Mutating a nanobody against an Actinomycetes ABM domain protein

The most distinctive residue of this site is a histidine on a beta strand, sitting among largely nonpolar neighbours beside an alanine-rich helical stretch. The target is an ABM domain-containing protein from Actinomycetes, and the binder is a nanobody. All structures and changes in binding here are computed, not measured.

Target sequence: MRYLAQAIHYPKPEHRDDLIAAMGRMRAASAAVDGLEEIGGFEDADAGRLVAISVWSSLEAFQAGMAQLGAAIADVPFDEWERQKGSMQVFPQVA

Starting nanobody: EVQLVESGGGLVQAGGSLRLFCAASGFTFRDNIMSWLRQAPGKRREWVALITSGGRKKYADSVKDRFTISRDNAKNTVSLQMNSLKPEDTAIYFCARVDEEEILKSYQPYAYWGQGTQVTVSS

Folding the sequences together gives this model.
Amino acid sequence: MRYLAQAIHYPKPEHRDDLIAAMGRMRAASAAVDGLEEIGGFEDADAGRLVAISVWSSLEAFQAGMAQLGAAIADVPFDEWERQKGSMQVFPQVA
Amino acid sequence: EVQLVESGGGLVQAGGSLRLFCAASGFTFRDNIMSWLRQAPGKRREWVALITSGGRKKYADSVKDRFTISRDNAKNTVSLQMNSLKPEDTAIYFCARVDEEEILKSYQPYAYWGQGTQVTVSS
Repeated sequence: MRYLAQAIHYPKPEHRDDLIAAMGRMRAASAAVDGLEEIGGFEDADAGRLVAISVWSSLEAFQAGMAQLGAAIADVPFDEWERQKGSMQVFPQVA
Repeated sequence: EVQLVESGGGLVQAGGSLRLFCAASGFTFRDNIMSWLRQAPGKRREWVALITSGGRKKYADSVKDRFTISRDNAKNTVSLQMNSLKPEDTAIYFCARVDEEEILKSYQPYAYWGQGTQVTVSS
């Protein structure tokens, strides 16, 4: 069963590019991650937010893959760079 | 009350071996993915290896075939056998628990870190 992971970030204007660079580091590291089928960062400009999505072959793949990828963002001070707390949600595929 | 204590680091010549240990307490060890990470001077912390609750192992390309991660659920320990060490392996090595709830709250899988253990590989 495939899963969609969605992360929503609310960058401060002065840190938008910093968050995009961090998303780029995660995408670069993703080439070596088993069970990761899709990854991308997108912008919702009207709401001033960034949306990261990824598609995983299983929930276990998501958890292990985030452990592997998380080193790329371990130094990111999200509470300093975001104007409000973001969210992450994981959804099973139904169609 | 999660505690992770690394040990076994030291100075070794290139081509040598070391075995690192991590003693874990304060959580249900057998149910958790455990990782080793490392940080060289002036560099970002990088992922080295993980072992799932079911015993499945993954390694960074830079250490594959040289390092072996293991766990002992009876003793609540994770170990990292490091063979054919290179100067590029010089770093502080950290044991970490993968925290599923923290991933959803803050995007970061690692809420708790040990103090680390220094590995220095001389040429």

Numbering runs sequentially along each chain, not by an antibody scheme. At the start, the nanobody's CDR3 loop places Tyr107 against that histidine, target His9, and lays Pro109 and Tyr110 on the helix around target Ala67. Each mutant is made from the best design so far, called the parent.

1. L50V/S106M/Y107N makes predicted binding far weaker. Tyr107 lay among target Ala7, His9, Phe78 and Met88 and hydrogen-bonded to the nearby backbone, whereas Asn107 only grazes target Phe78 and Lys85. Met106 takes over much of that surface without the hydrogen bonds, and Val50 stays on target Ala64. Losing the ring is a plausible cause, though the mutations aren't separated.

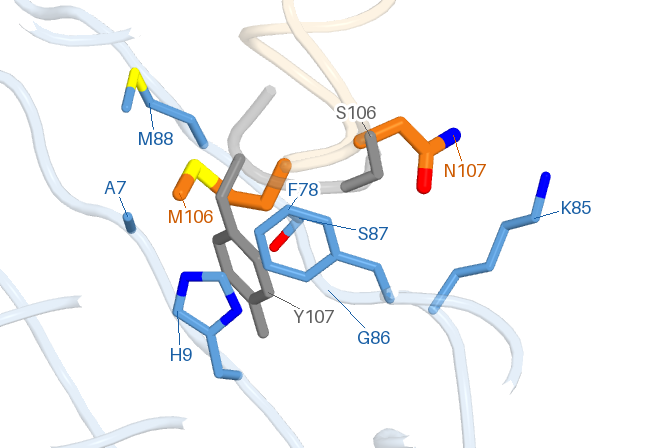
Y107N and S106M near target His9, Phe78 and Met88, with the old binder laid onto the new pose, old side chains gray, new ones orange and target residues blue. Throughout, dashed lines are the polar contacts of just the one model drawn; some don't hold up in repeat predictions, and the text doesn't count them.

2. E100Q scores above the parent and is kept. The neutral amide touches and hydrogen-bonds to target Gln63 just as the carboxylate did, so the local contacts don't explain the gain. Elsewhere, binder Leu104 picks up target Phe62.

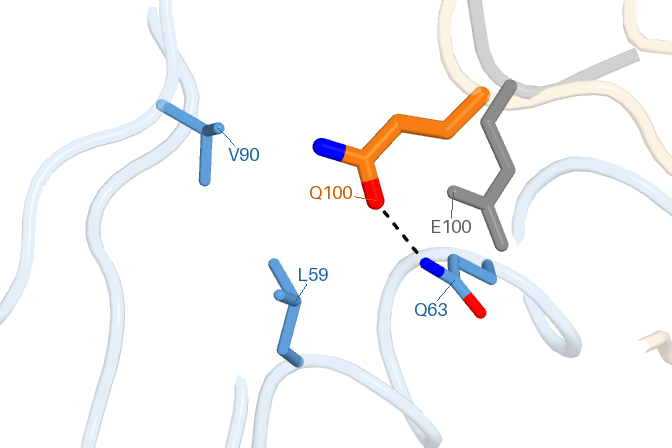
E100Q with target Leu59, Gln63 and Val90.

3. With N32S, predicted binding is stronger, and the mutation carries forward. Neither side chain at this CDR1 position holds a contact with the target, so the effect may be indirect, perhaps through loop shape.

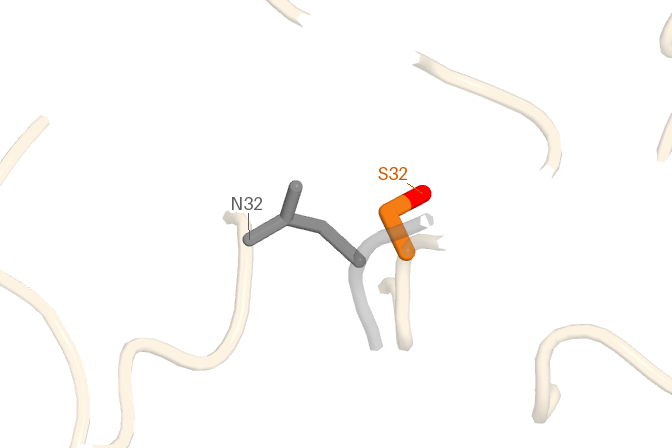
N32S, with no target residue near enough to draw.

4. V98T scores below the parent. Valine rests on target Gln63 and Ala67, while threonine keeps only Ala67. In this parent, a hydroxyl may suit the helix face less well than a methyl.

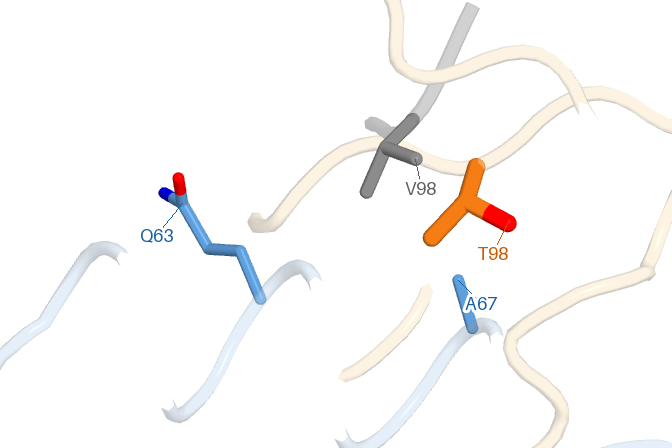
V98T beside target Gln63 and Ala67.

5. D99S weakens predicted binding. It removes a negative charge from CDR3, but neither residue steadily touches the target, and the contacts offer no clear reason.

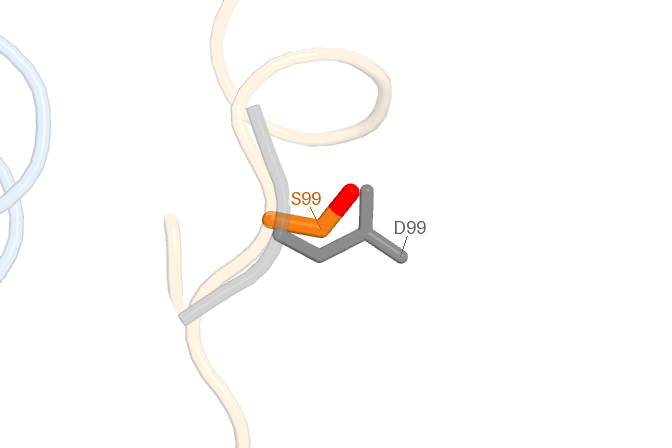
D99S, with no target residue within drawing range.

6. K58F comes in below the parent. The CDR2 lysine lies against target Asp34, whereas phenylalanine merely brushes target Ala64. A positive side chain probably suits that acidic neighbour better than a ring with little to rest on.

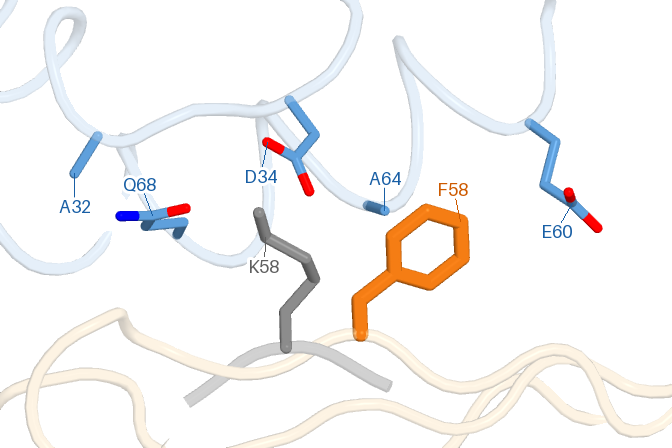
K58F with target Asp34, Glu60 and Ala64.

7. Predicted binding is much weaker with Y107L. Leucine reaches target Gly86, Ser87 and Met88 but gives up the tyrosine's contacts with target His9 and Phe78. Hydrophobicity alone seems insufficient next to those two rings.

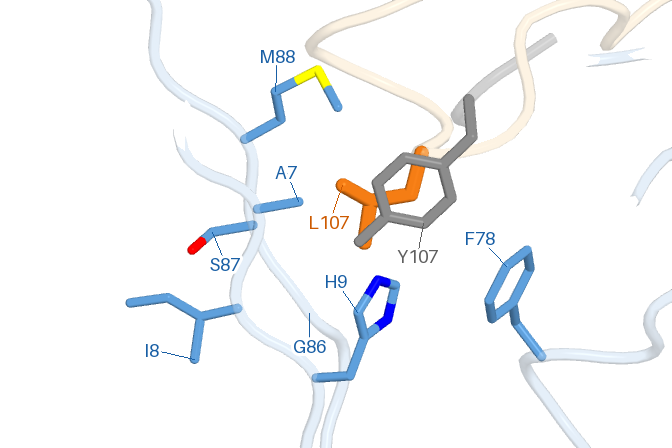
Y107L among target His9, Phe78, Gly86 and Met88.

8. T52R/Y107W/P109V scores far below the parent. Arg52 adds a salt bridge to target Glu60, Trp107 adds target Ala7 and Ile73 to the tyrosine's partners, and Val109 adds target Met66. Meanwhile, binder Leu104 loses target Met88 and Gln89. The bulkier ring or the loss of proline's rigidity could disturb CDR3, but no single mutation can be blamed.

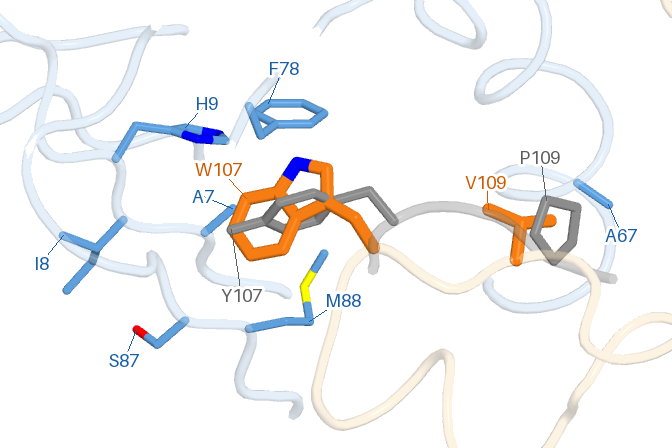
Y107W and P109V with target His9, Ala67, Phe78 and Met88.

9. R56I/Q100E/A111D gives stronger predicted binding and becomes the parent. Ile56 gives up the arginine's salt bridge to target Asp34, and position 111 has no steady contact before or after. Position 100 returns to glutamate, now bonding to target Gln63 through its own backbone. The pose shifts, bringing binder Leu37 onto target Ala71, so the gain may reflect the overall fit.

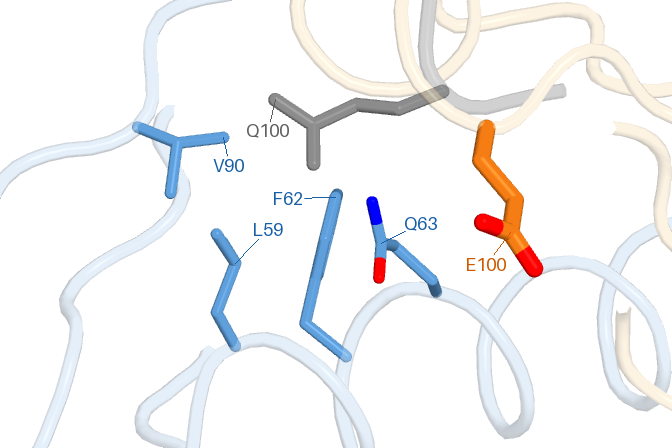
Q100E beside target Leu59, Phe62 and Gln63.

10. Q108W lowers predicted binding. Both residues lie against target Phe78, but only glutamine hydrogen-bonds to the backbone of target Val76. The larger ring apparently offers nothing to make up for that.

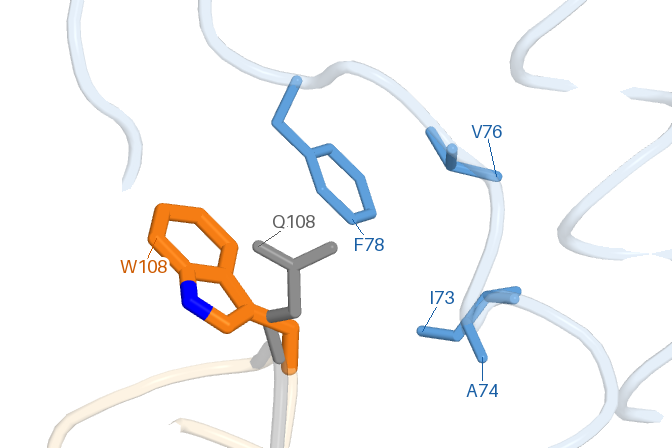
Q108W with target Ile73, Val76 and Phe78.

11. Y110F scores below the parent. The ring stays on target Gly70 and trades target Ala67 for Ala71, but the hydrogen bond to the Ala67 backbone disappears. The hydroxyl likely matters because small side chains leave this helix's backbone accessible.

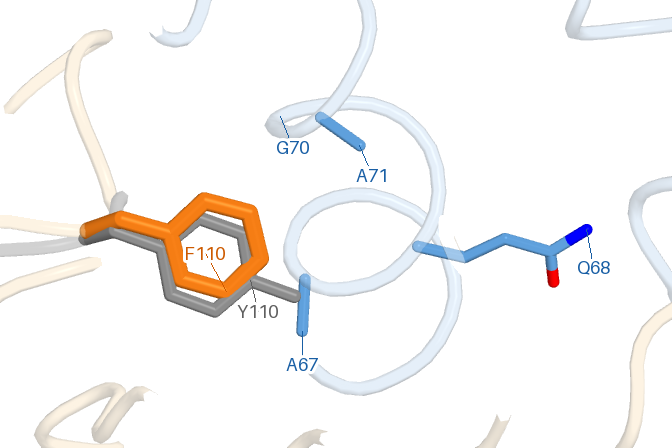
Y110F against target Ala67, Gly70 and Ala71.

12. S106G leaves predicted binding far weaker. Serine only skims target Met88, and glycine's contacts are also marginal, but binder Glu100 loses its hold on target Gln63. Glycine's flexibility may unsettle the loop next to binder Tyr107.

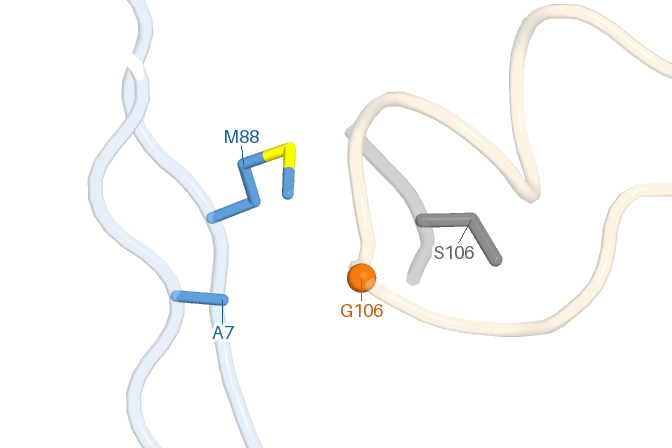
S106G near target Ala7 and Met88.

13. G54S/V98T/D99S scores above the parent, and all three mutations are kept. Positions 54 and 99 still lack steady contacts, and Thr98 rests on target Ala67 as valine did. Binder Ile103 gains target Phe62, and binder Tyr110 adds a hydrogen bond to the backbone of target Ala71. V98T and D99S each scored lower alone in an earlier parent, so the difference could come from G54S, the combination or the changed background.

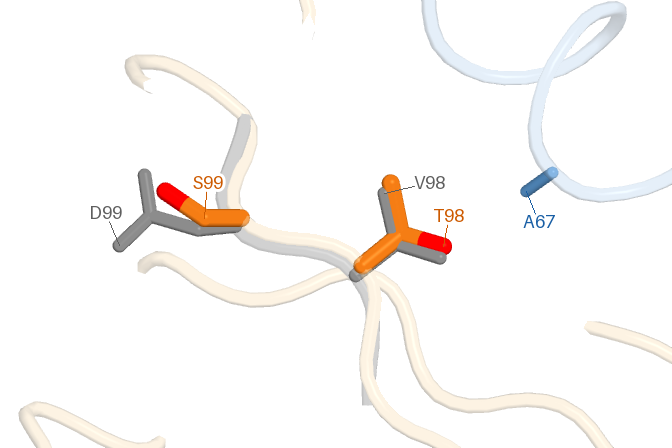
V98T and D99S with target Ala67.

14. For L104S/P109N/Y110F, predicted binding is much weaker. Position 104 leaves target Leu59 and Phe62 for Val90, and Asn109 replaces proline's packing against target Met66 with a hydrogen bond to its backbone. Phe110 loses the bonds to target Ala67 and Ala71, which probably contributes, given mutant 11.

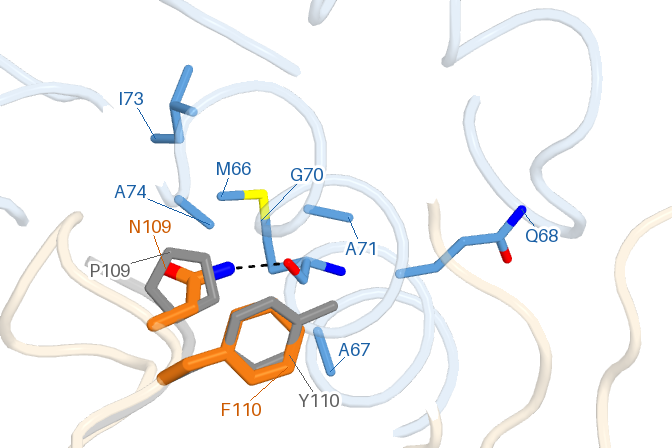
Y110F and P109N along target Met66, Ala67, Gly70 and Ala71.

15. L104S alone scores about level with the parent, which stays in place. Serine again exchanges target Leu59 and Phe62 for Val90, so the leucine's hydrophobic contacts look dispensable. That points to the changes at 109 and 110 as the likelier source of the previous loss.

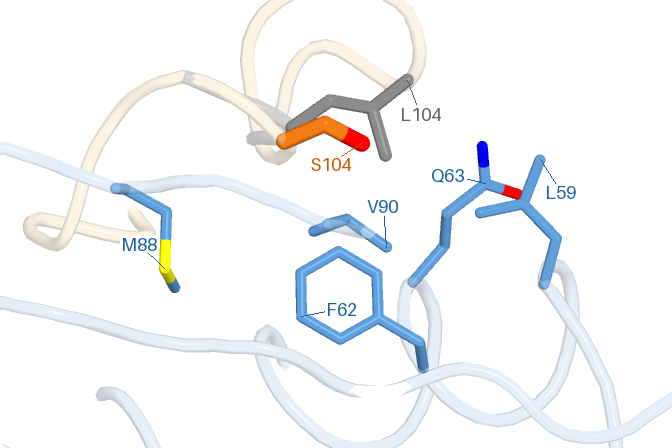
L104S with target Leu59, Phe62 and Val90.

16. K105V leaves predicted binding essentially unchanged and isn't adopted. Lysine and valine both make only glancing contact with target Met88, which may be why the charge matters so little.

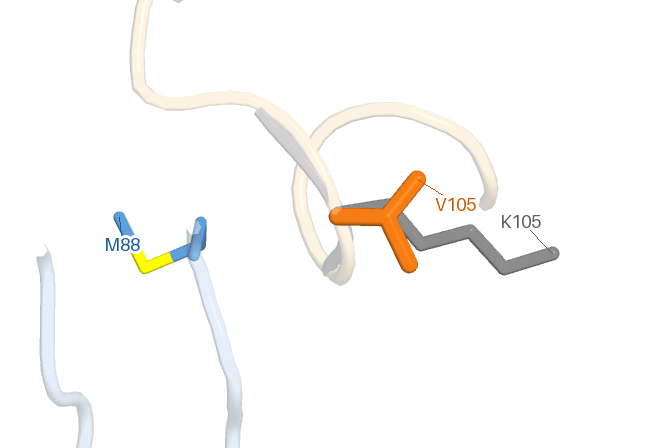
K105V beside target Met88.

The best design is mutant 13, whose predicted binding is far stronger than the starting nanobody's, with a confidently modelled interface. It carries N32S/G54S/R56I/V98T/D99S/A111D.

Final sequence: EVQLVESGGGLVQAGGSLRLFCAASGFTFRDSIMSWLRQAPGKRREWVALITSSGIKKYADSVKDRFTISRDNAKNTVSLQMNSLKPEDTAIYFCARTSEEEILKSYQPYDYWGQGTQVTVSS

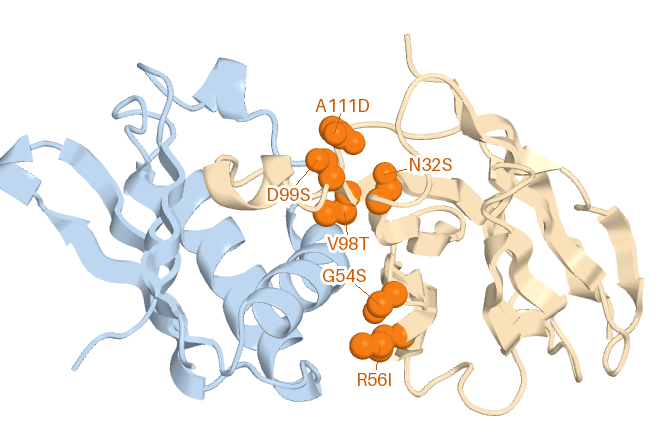
The final complex, with the target pale blue, the binder pale orange and side chains that differ from the start as orange spheres.

Against this target, the predictions favor a CDR3 that presents two tyrosines. Binder Tyr107 sits against target His9 and Phe78 and, in the final model, hydrogen-bonds to target Glu82 and the Gly86 backbone. Every mutant replacing it scores far lower, though only leucine is tested alone. Binder Tyr110 lies on the target helix, where its hydroxyl appears to anchor it to the backbone at Ala67 and Ala71.

Around these, the predictions favor the binder's serine over glycine at 106, glutamine over tryptophan at 108, and a lysine at 58 facing target Asp34. Binder Pro109 is probably worth keeping, although it only changes alongside other mutations, while position 104 tolerates serine and 105 tolerates valine. Most retained mutations lie outside direct contact, so the modelled results favor varying the residues around this core, and avoiding changes that strip its hydroxyls, add bulk or loosen the loop.